# A nanobody against a Sphingomonadales integron protein

The target, possibly one domain of the protein: MLSLLLIGATPASSPVIIGKAGPDLDACLSVGEVGGFKDPAKSFLSVRAAPDTKAREIDRLKGGHWVVMCDDAKDGTWTGIVYAPGDSREMDCGTGSPVESERPYDGPCKSGWVSSKYIKIIAG

The starting nanobody, numbered sequentially rather than by an antibody scheme: QVQLVESGGGLVQAGGSLRLSCAASGSTSGINAMGWYRQAPGKQRELVAVITSGDFTTYADSVEGRSTISSDNAKNTVYLQLSSLKPEDTAVYYCNADASDDPYNPGGVIYWGQGTQVTVSS

Here is the predicted structure of the unmutated complex.
């Protein structure tokens, strides 16, 4: 029974946690820009449900899309992001003010995990 | 499969400089980005610098202005030049590569080197 459960497990969703810098700082401290592609016109960065290349792809971001950088995993090789789905430069996601404690992101924007090497910090 | 070999570490006086090298071998055609990470005693491994095949460079705040990452694609090698070294830069420095089968979705498998020790004395 236990062995069958392990075999049937799918990659879990891992929520992006905000507020890790503490209650006196904004819920997320940095803004990044997607990019660094050899062929920007054809390339995209997968957004995934968990910080793993085998996790379900939930979105695709083109170069130039701005993201709020809120979380990290696997020695900083994955970044937990919050971002606007329709406007690549929209930053009004409720992450620009403090939260009382660490919590999963549940605001008006999308969230998920991306490979950190393709995010360039532009503010924070 | 990719193998990464770091070199260039050692003991250096505070204020000094070092150049670290990372040579990639094996199935290197899928590498889309390489980076340097470091782990000080008792701390988690942290980013130092990244360079992508699209010439994106990123630096941690702690080394901004004191480091330069560069690549020599003919040699499948990336370099990290560190200057104005401080005792707090003492760590094992690890090379890292990101490789993917999909030329248009670069976020892929992560490969790590074995690390090279940098020790900065006062």
């Amino acid at each position: 029974m236990l062995s069958l459960l392990l075999i049937g497990a799918t990659p879990a969703s891992s929520p992006v946690i905000i507020g890790k810098a503490g209650p006196d700082l904004d819920a997320c401290l940095s803004v990044g820009e997607v990019g660094g592609f050899k062929d920007p016109a054809k390339s995209f960065l997968s957004v995934r449900a968990a910080p793993d290349t085998k996790a379900r792809e939930i979105d695709r971001l083109k170069g130039g899309h701005w993201v709020v950088m809120c979380d990290d995993a696997k020695d900083g090789t994955w970044t937990g992001i919050v971002y606007a789905p329709g406007d690549s430069r929209e930053m009004d996601c409720g992450t620009g003010s403090p939260v009382e404690s660490e919590r999963p992101y549940d605001g008006p924007c999308k969230s998920g995990w991306v490979s950190s090497k393709y995010i360039k910090i532009i503010a924070g | 499969q990719v193998q990464l070999v770091e070199s260039g570490g050692g003991l250096v006086q505070a204020g000094g400089s070092l150049r670290l090298s990372c040579a990639a071998s094996g199935s290197t055609s899928g590498i889309n980005a390489m980076g340097w990470y470091r782990q000080a005693p008792g701390k988690q491994r942290e980013l130092v610098a990244v360079i992508t095949s699209g010439d994106f460079t990123t630096y941690a705040d702690s080394v901004e202005g004191r480091s330069t990452i560069s690549s020599d694609n003919a040699k499948n090698t990336v370099y990290l030049q560190l200057s104005s070294l401080k005792p707090e830069d003492t760590a094992v420095y690890y090379c890292n590569a990101d490789a993917s089968d999909d030329p248009y979705n670069p976020g892929g498998v992560i490969y790590w080197g074995q690390g090279t020790q940098v020790t900065v004395s006062s």

The site comprised the target's loop from G35 to F44, strand residues including L45, S46 and R48, and the stretch from W113 to K120. The binder's CDR2 lay against G36, its CDR3 reached F44 and Y118, and its framework met D75 and T77. All structures and changes in binding here were computed, not measured. Each variant was built on the baseline, the best design up to that point.

## CDR3 and its neighbors

G107->N reduced predicted binding. The CDR3 glycine had only grazed the target's T53, S115 and Y118, whereas asparagine rested against W78 without forming a hydrogen bond. These contacts did not explain the loss.

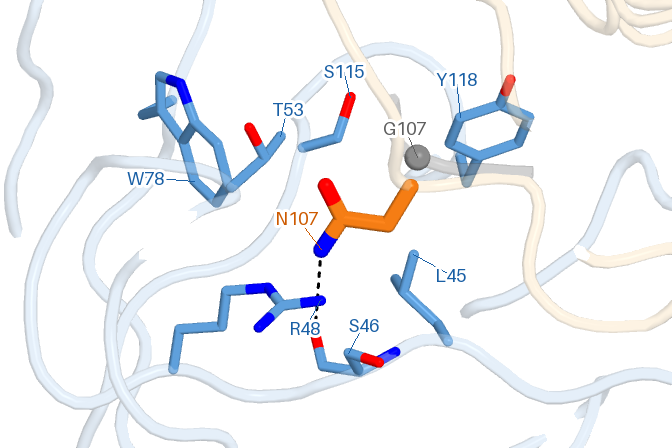
G107->N near the target's W78 and S115, with the old side chain gray, the new one orange and target residues blue. Dashes in these pictures mark polar contacts in a single prediction; only those that persist from model to model count as bonds in the text.

With N105->Y, predicted affinity fell sharply. Asparagine had lain against the target's F44 and hydrogen-bonded to S46. Tyrosine kept F44 and reached R60 but lost that bond, suggesting that a short polar group suited this spot better than a ring.

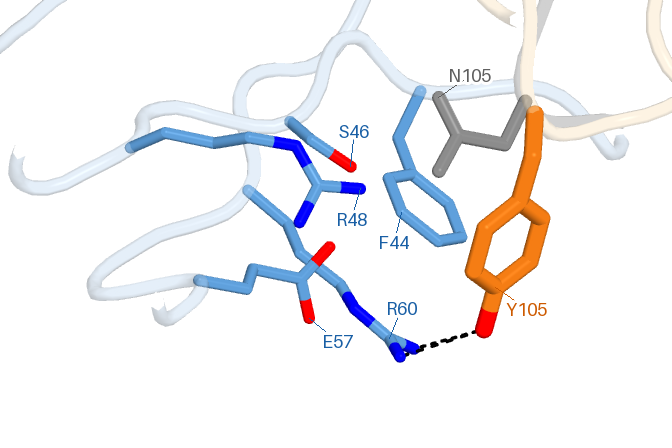
N105->Y with the target's F44, S46 and R60.

D98->E improved predicted binding and became the baseline. Aspartate had touched the target's K117 and Y118, hydrogen-bonding to the latter. Glutamate, one carbon longer, instead bonded to S115 and formed a salt bridge with K117, so the extra reach probably placed its charge better.

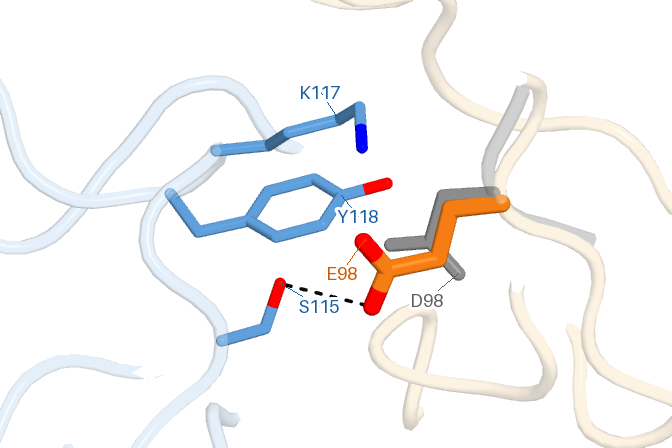
D98->E with the target's S115, K117 and Y118.

Predicted affinity rose with V50->S + Y104->F + G107->N, and all three were carried forward. Serine in CDR2 stayed against the target's K117, and phenylalanine kept tyrosine's contacts with D39, K42 and the F44 backbone. N107 now hydrogen-bonded to R48, while the binder's E98 lost its salt bridge. No single edit could take the credit, but one that had hurt alone evidently could belong to a better combination.

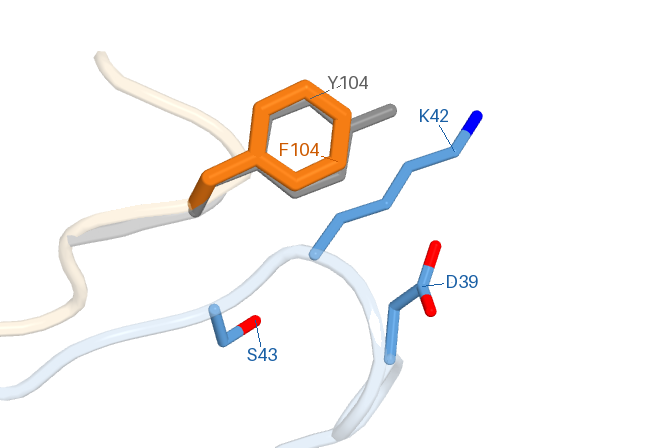
Y104->F beside the target's D39, K42 and S43.

G108->D reduced predicted binding. Where glycine had merely brushed the target's T53, aspartate bonded to it through the backbone and formed a salt bridge with R48. The binder's E98 also regained its bridge, but N107 lost its bond to R48. Competition for that arginine, or lost glycine flexibility, may have outweighed the gains.

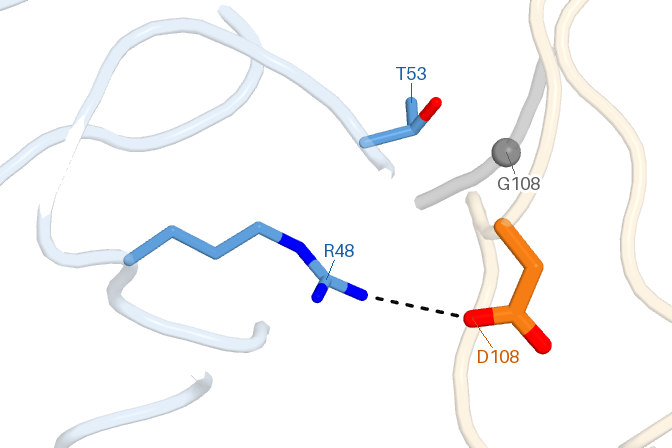
G108->D with the target's R48 and T53.

## CDR2, CDR1 and the target's G36 loop

S53->A left predicted binding essentially unchanged, so serine stayed. Both side chains leaned on the target's K38, implying that the CDR2 hydroxyl contributed little.

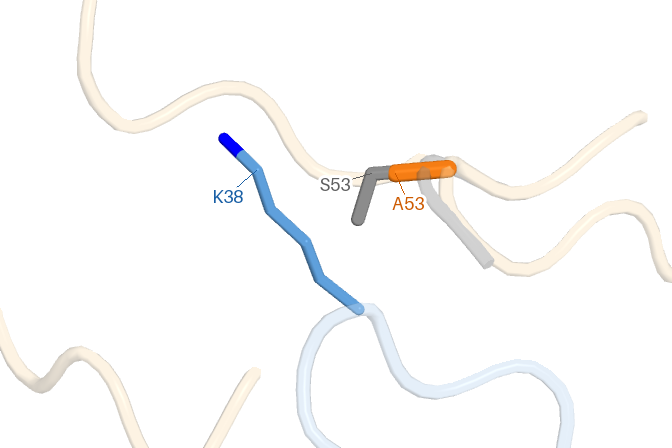
S53->A beside the target's K38.

G35->R + G54->R greatly reduced predicted binding. The binder's G35, in CDR1, had lain at the edge of the target's K117, and G54 had shared a backbone hydrogen bond with the target's G36. The variant could not be placed reliably. Either arginine might have crowded the interface or been repelled by nearby lysines.

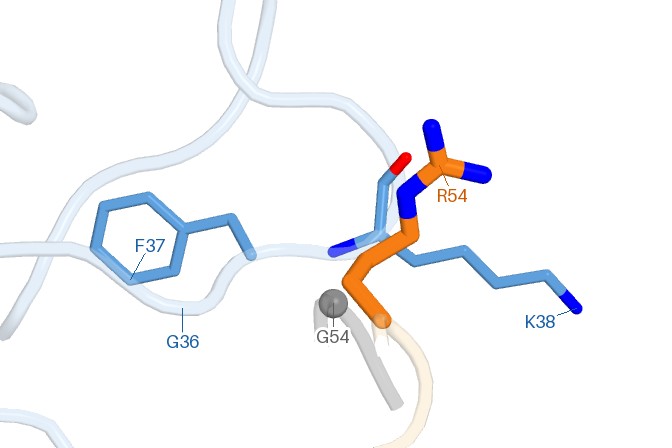
G54->R overlaid on the baseline pose, with the target's G36, F37 and K38.

## The target's F44–R48 stretch and K117

N105->D + P106->V raised predicted affinity, giving a new baseline. Aspartate kept asparagine's contacts with the target's F44 and S46, adding a bond to the S46 backbone and a salt bridge with R48, despite the like-charged E57 nearby. Valine retained proline's contacts with F37 and Y118 and added L45. It also made a backbone hydrogen bond with F44, plausibly through the NH that proline lacks.

Nearby, the binder's N107 left R48 and settled against L45, and E98 recovered its salt bridge. The shares of the two edits could not be separated.

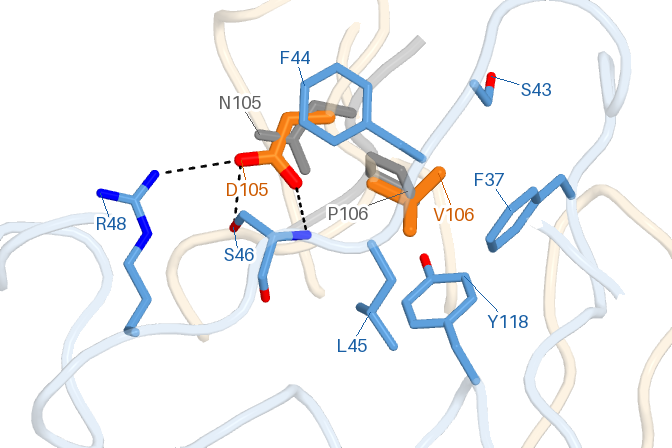
N105->D + P106->V with the target's F37, F44, L45, S46, R48 and Y118.

N96->R lowered predicted affinity steeply. The CDR3 asparagine had hydrogen-bonded to the target's K117, whereas arginine put a positive charge beside that lysine. The binder shifted, and its framework residues Y37 and R45 lost contact with T77 and D75, respectively. Repulsion and bulk were likely causes.

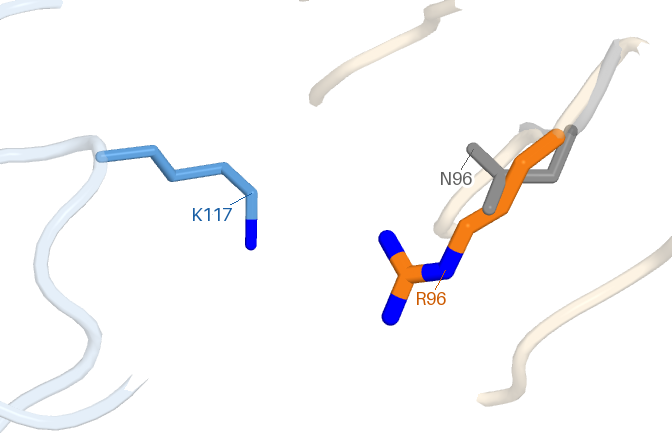
N96->R near the target's K117, with the old binder overlaid on the new pose.

Predicted binding was heavily reduced by A33->W + G35->D + G54->M. In the baseline, the binder's A33 sat against the target's K117 and Y118, its G35 skirted K117, and G54 bonded to the target's G36. No dependable pose emerged. Enlarging three small residues may have prevented a close approach, though none could be blamed individually.

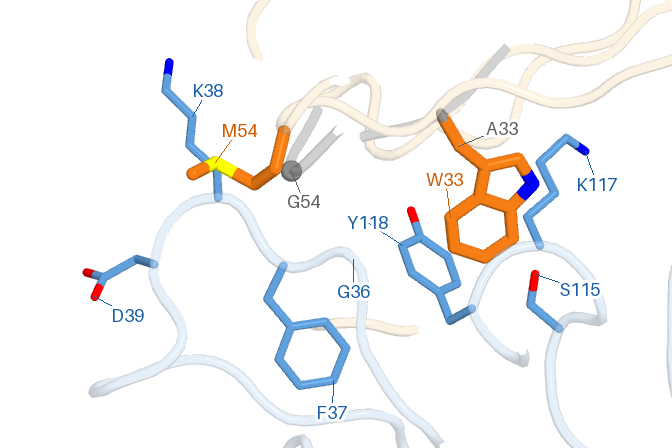
A33->W + G54->M overlaid on the baseline pose, with the target's G36, K117 and Y118.

N107->V caused a large fall in predicted affinity. By now asparagine lay against the target's L45 and W78, hydrogen-bonding to the S46 side chain and the backbones of S46 and S115. Valine touched F37 and Y118 instead, in a different binding pose. Its nonpolar side chain presumably could not replace the amide's bonds.

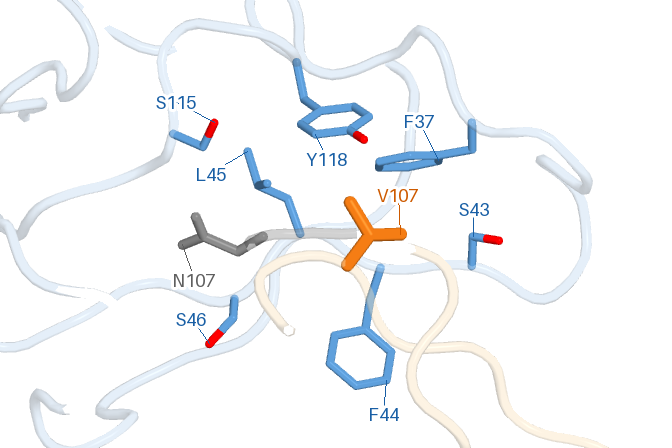
N107->V with the target's F37, L45, S46, S115 and Y118.

## CDR2 and CDR3 across the site

S50->N + F104->Y made no appreciable difference to predicted binding and was not kept. Asparagine added a hydrogen bond to serine's contact with the target's K117, and tyrosine met K42 and F44 as phenylalanine had. The binder's E98 lost its salt bridge and N32 its backbone bond to Y118, perhaps offsetting the new bond.

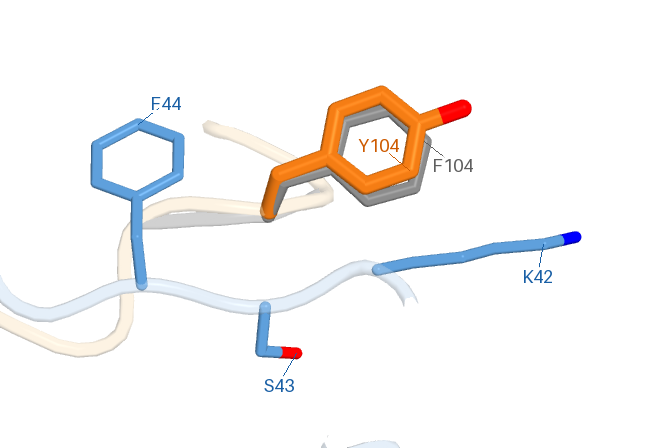
F104->Y with the target's K42, S43 and F44.

Predicted binding was also about unchanged with S50->V, and serine remained. Both residues touched the target's K117, with some rearrangement of neighboring contacts. This reversal suggested that serine had contributed little to the earlier three-edit gain.

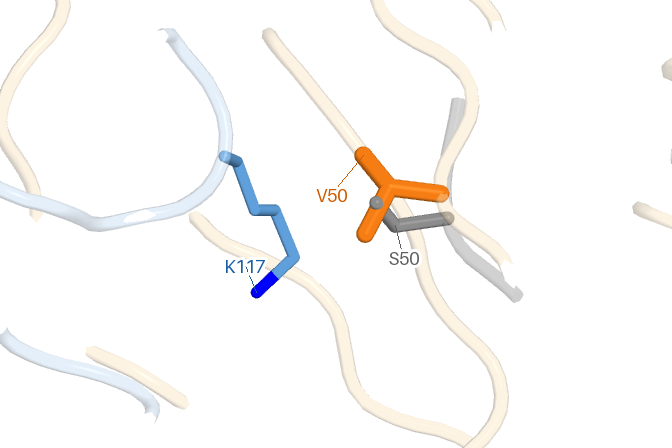
S50->V beside the target's K117.

F104->Q held predicted affinity roughly level and was set aside. Glutamine gave up the ring's contact with the target's K42 but still touched F44 and kept the backbone bond to it. The main chain seemed to matter more here than the ring.

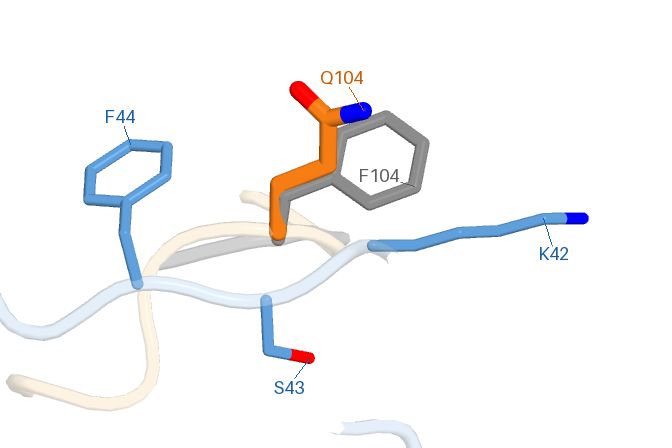
F104->Q with the target's K42 and F44.

With F56->D, predicted binding stayed much the same, as did the baseline. The CDR2 phenylalanine had covered the target's G36, Y118, I119 and K120. Aspartate kept G36 and formed a salt bridge with K120, apparently an even trade of packing for charge pairing.

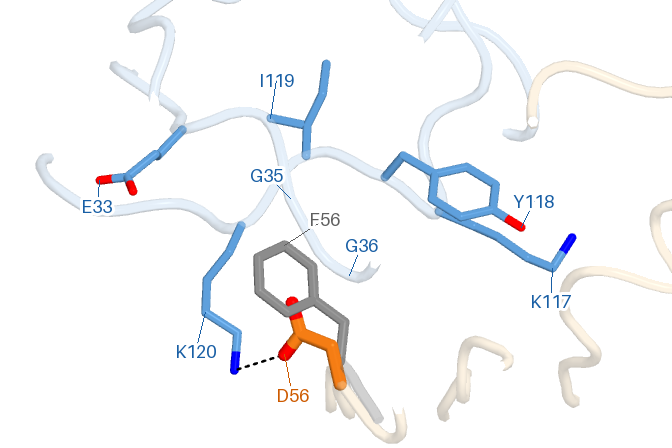
F56->D with the target's G36, Y118, I119 and K120.

N107->Y strongly reduced predicted binding. Tyrosine lay against the target's T53, W78 and S115 but made none of asparagine's hydrogen bonds, and the binder's D105 lost its hold on S46 too. The ring probably disrupted a polar network shared by both positions.

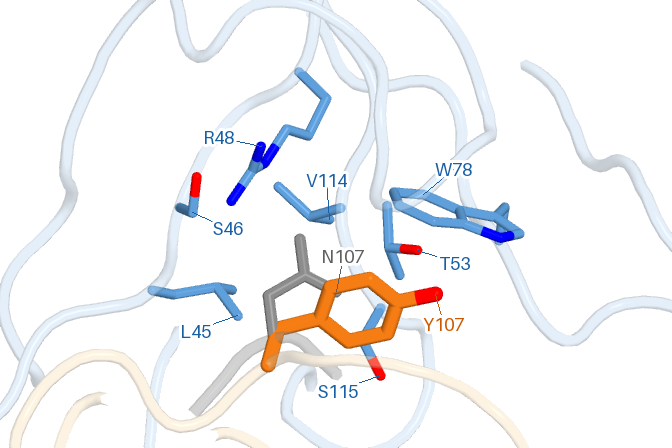
N107->Y with the target's S46, T53, W78 and S115.

Predicted affinity fell a long way with G54->Q + N96->Y. The original residues had hydrogen-bonded to the target's G36 and K117, respectively, and the variant had no trustworthy placement. Added bulk at either position could have been responsible.

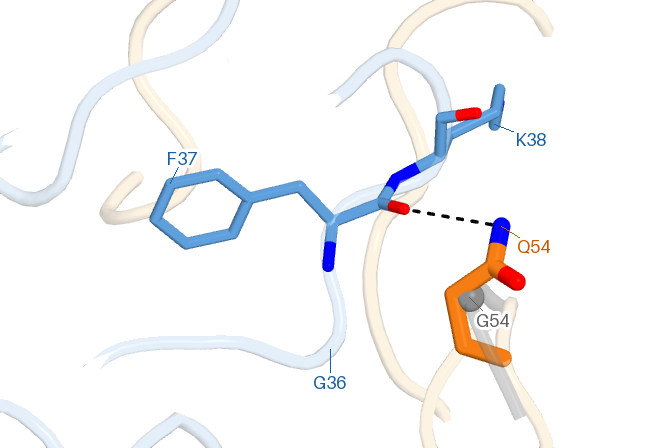
G54->Q with the target's G36, F37 and K38.

## The whole interface

The best design carried V50->S + D98->E + Y104->F + N105->D + P106->V + G107->N. Its predicted binding was greatly improved over the start, and its interface was modelled with confidence.

Its sequence: QVQLVESGGGLVQAGGSLRLSCAASGSTSGINAMGWYRQAPGKQRELVASITSGDFTTYADSVEGRSTISSDNAKNTVYLQLSSLKPEDTAVYYCNAEASDDPFDVNGVIYWGQGTQVTVSS

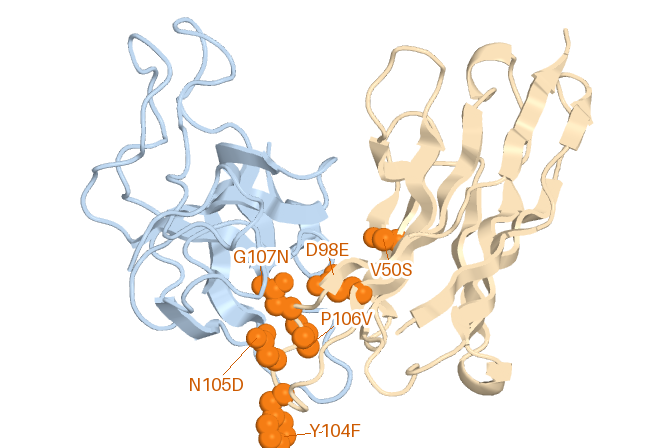
The final complex, with the target pale blue, the binder pale orange and side chains differing from the start as orange spheres.

The predictions favored a CDR3 that hydrogen-bonded along the target's F44–S46 stretch. That meant a short polar residue at binder position 105, with aspartate able to pair with R48, and a compact hydrophobic residue with a free backbone NH at 106. Alongside these, position 107 needed asparagine's polar amide. Near the target's S115 and K117, glutamate was preferred at binder position 98 and asparagine at 96. Positions 50, 53, 56 and 104 accepted the alternatives tried.

The predictions disfavored tyrosine at 105, valine or tyrosine at 107, aspartate at 108 and arginine at 96, beside the target's lysine. They also favored keeping binder positions 33, 35 and 54 small, although those were changed only in combinations.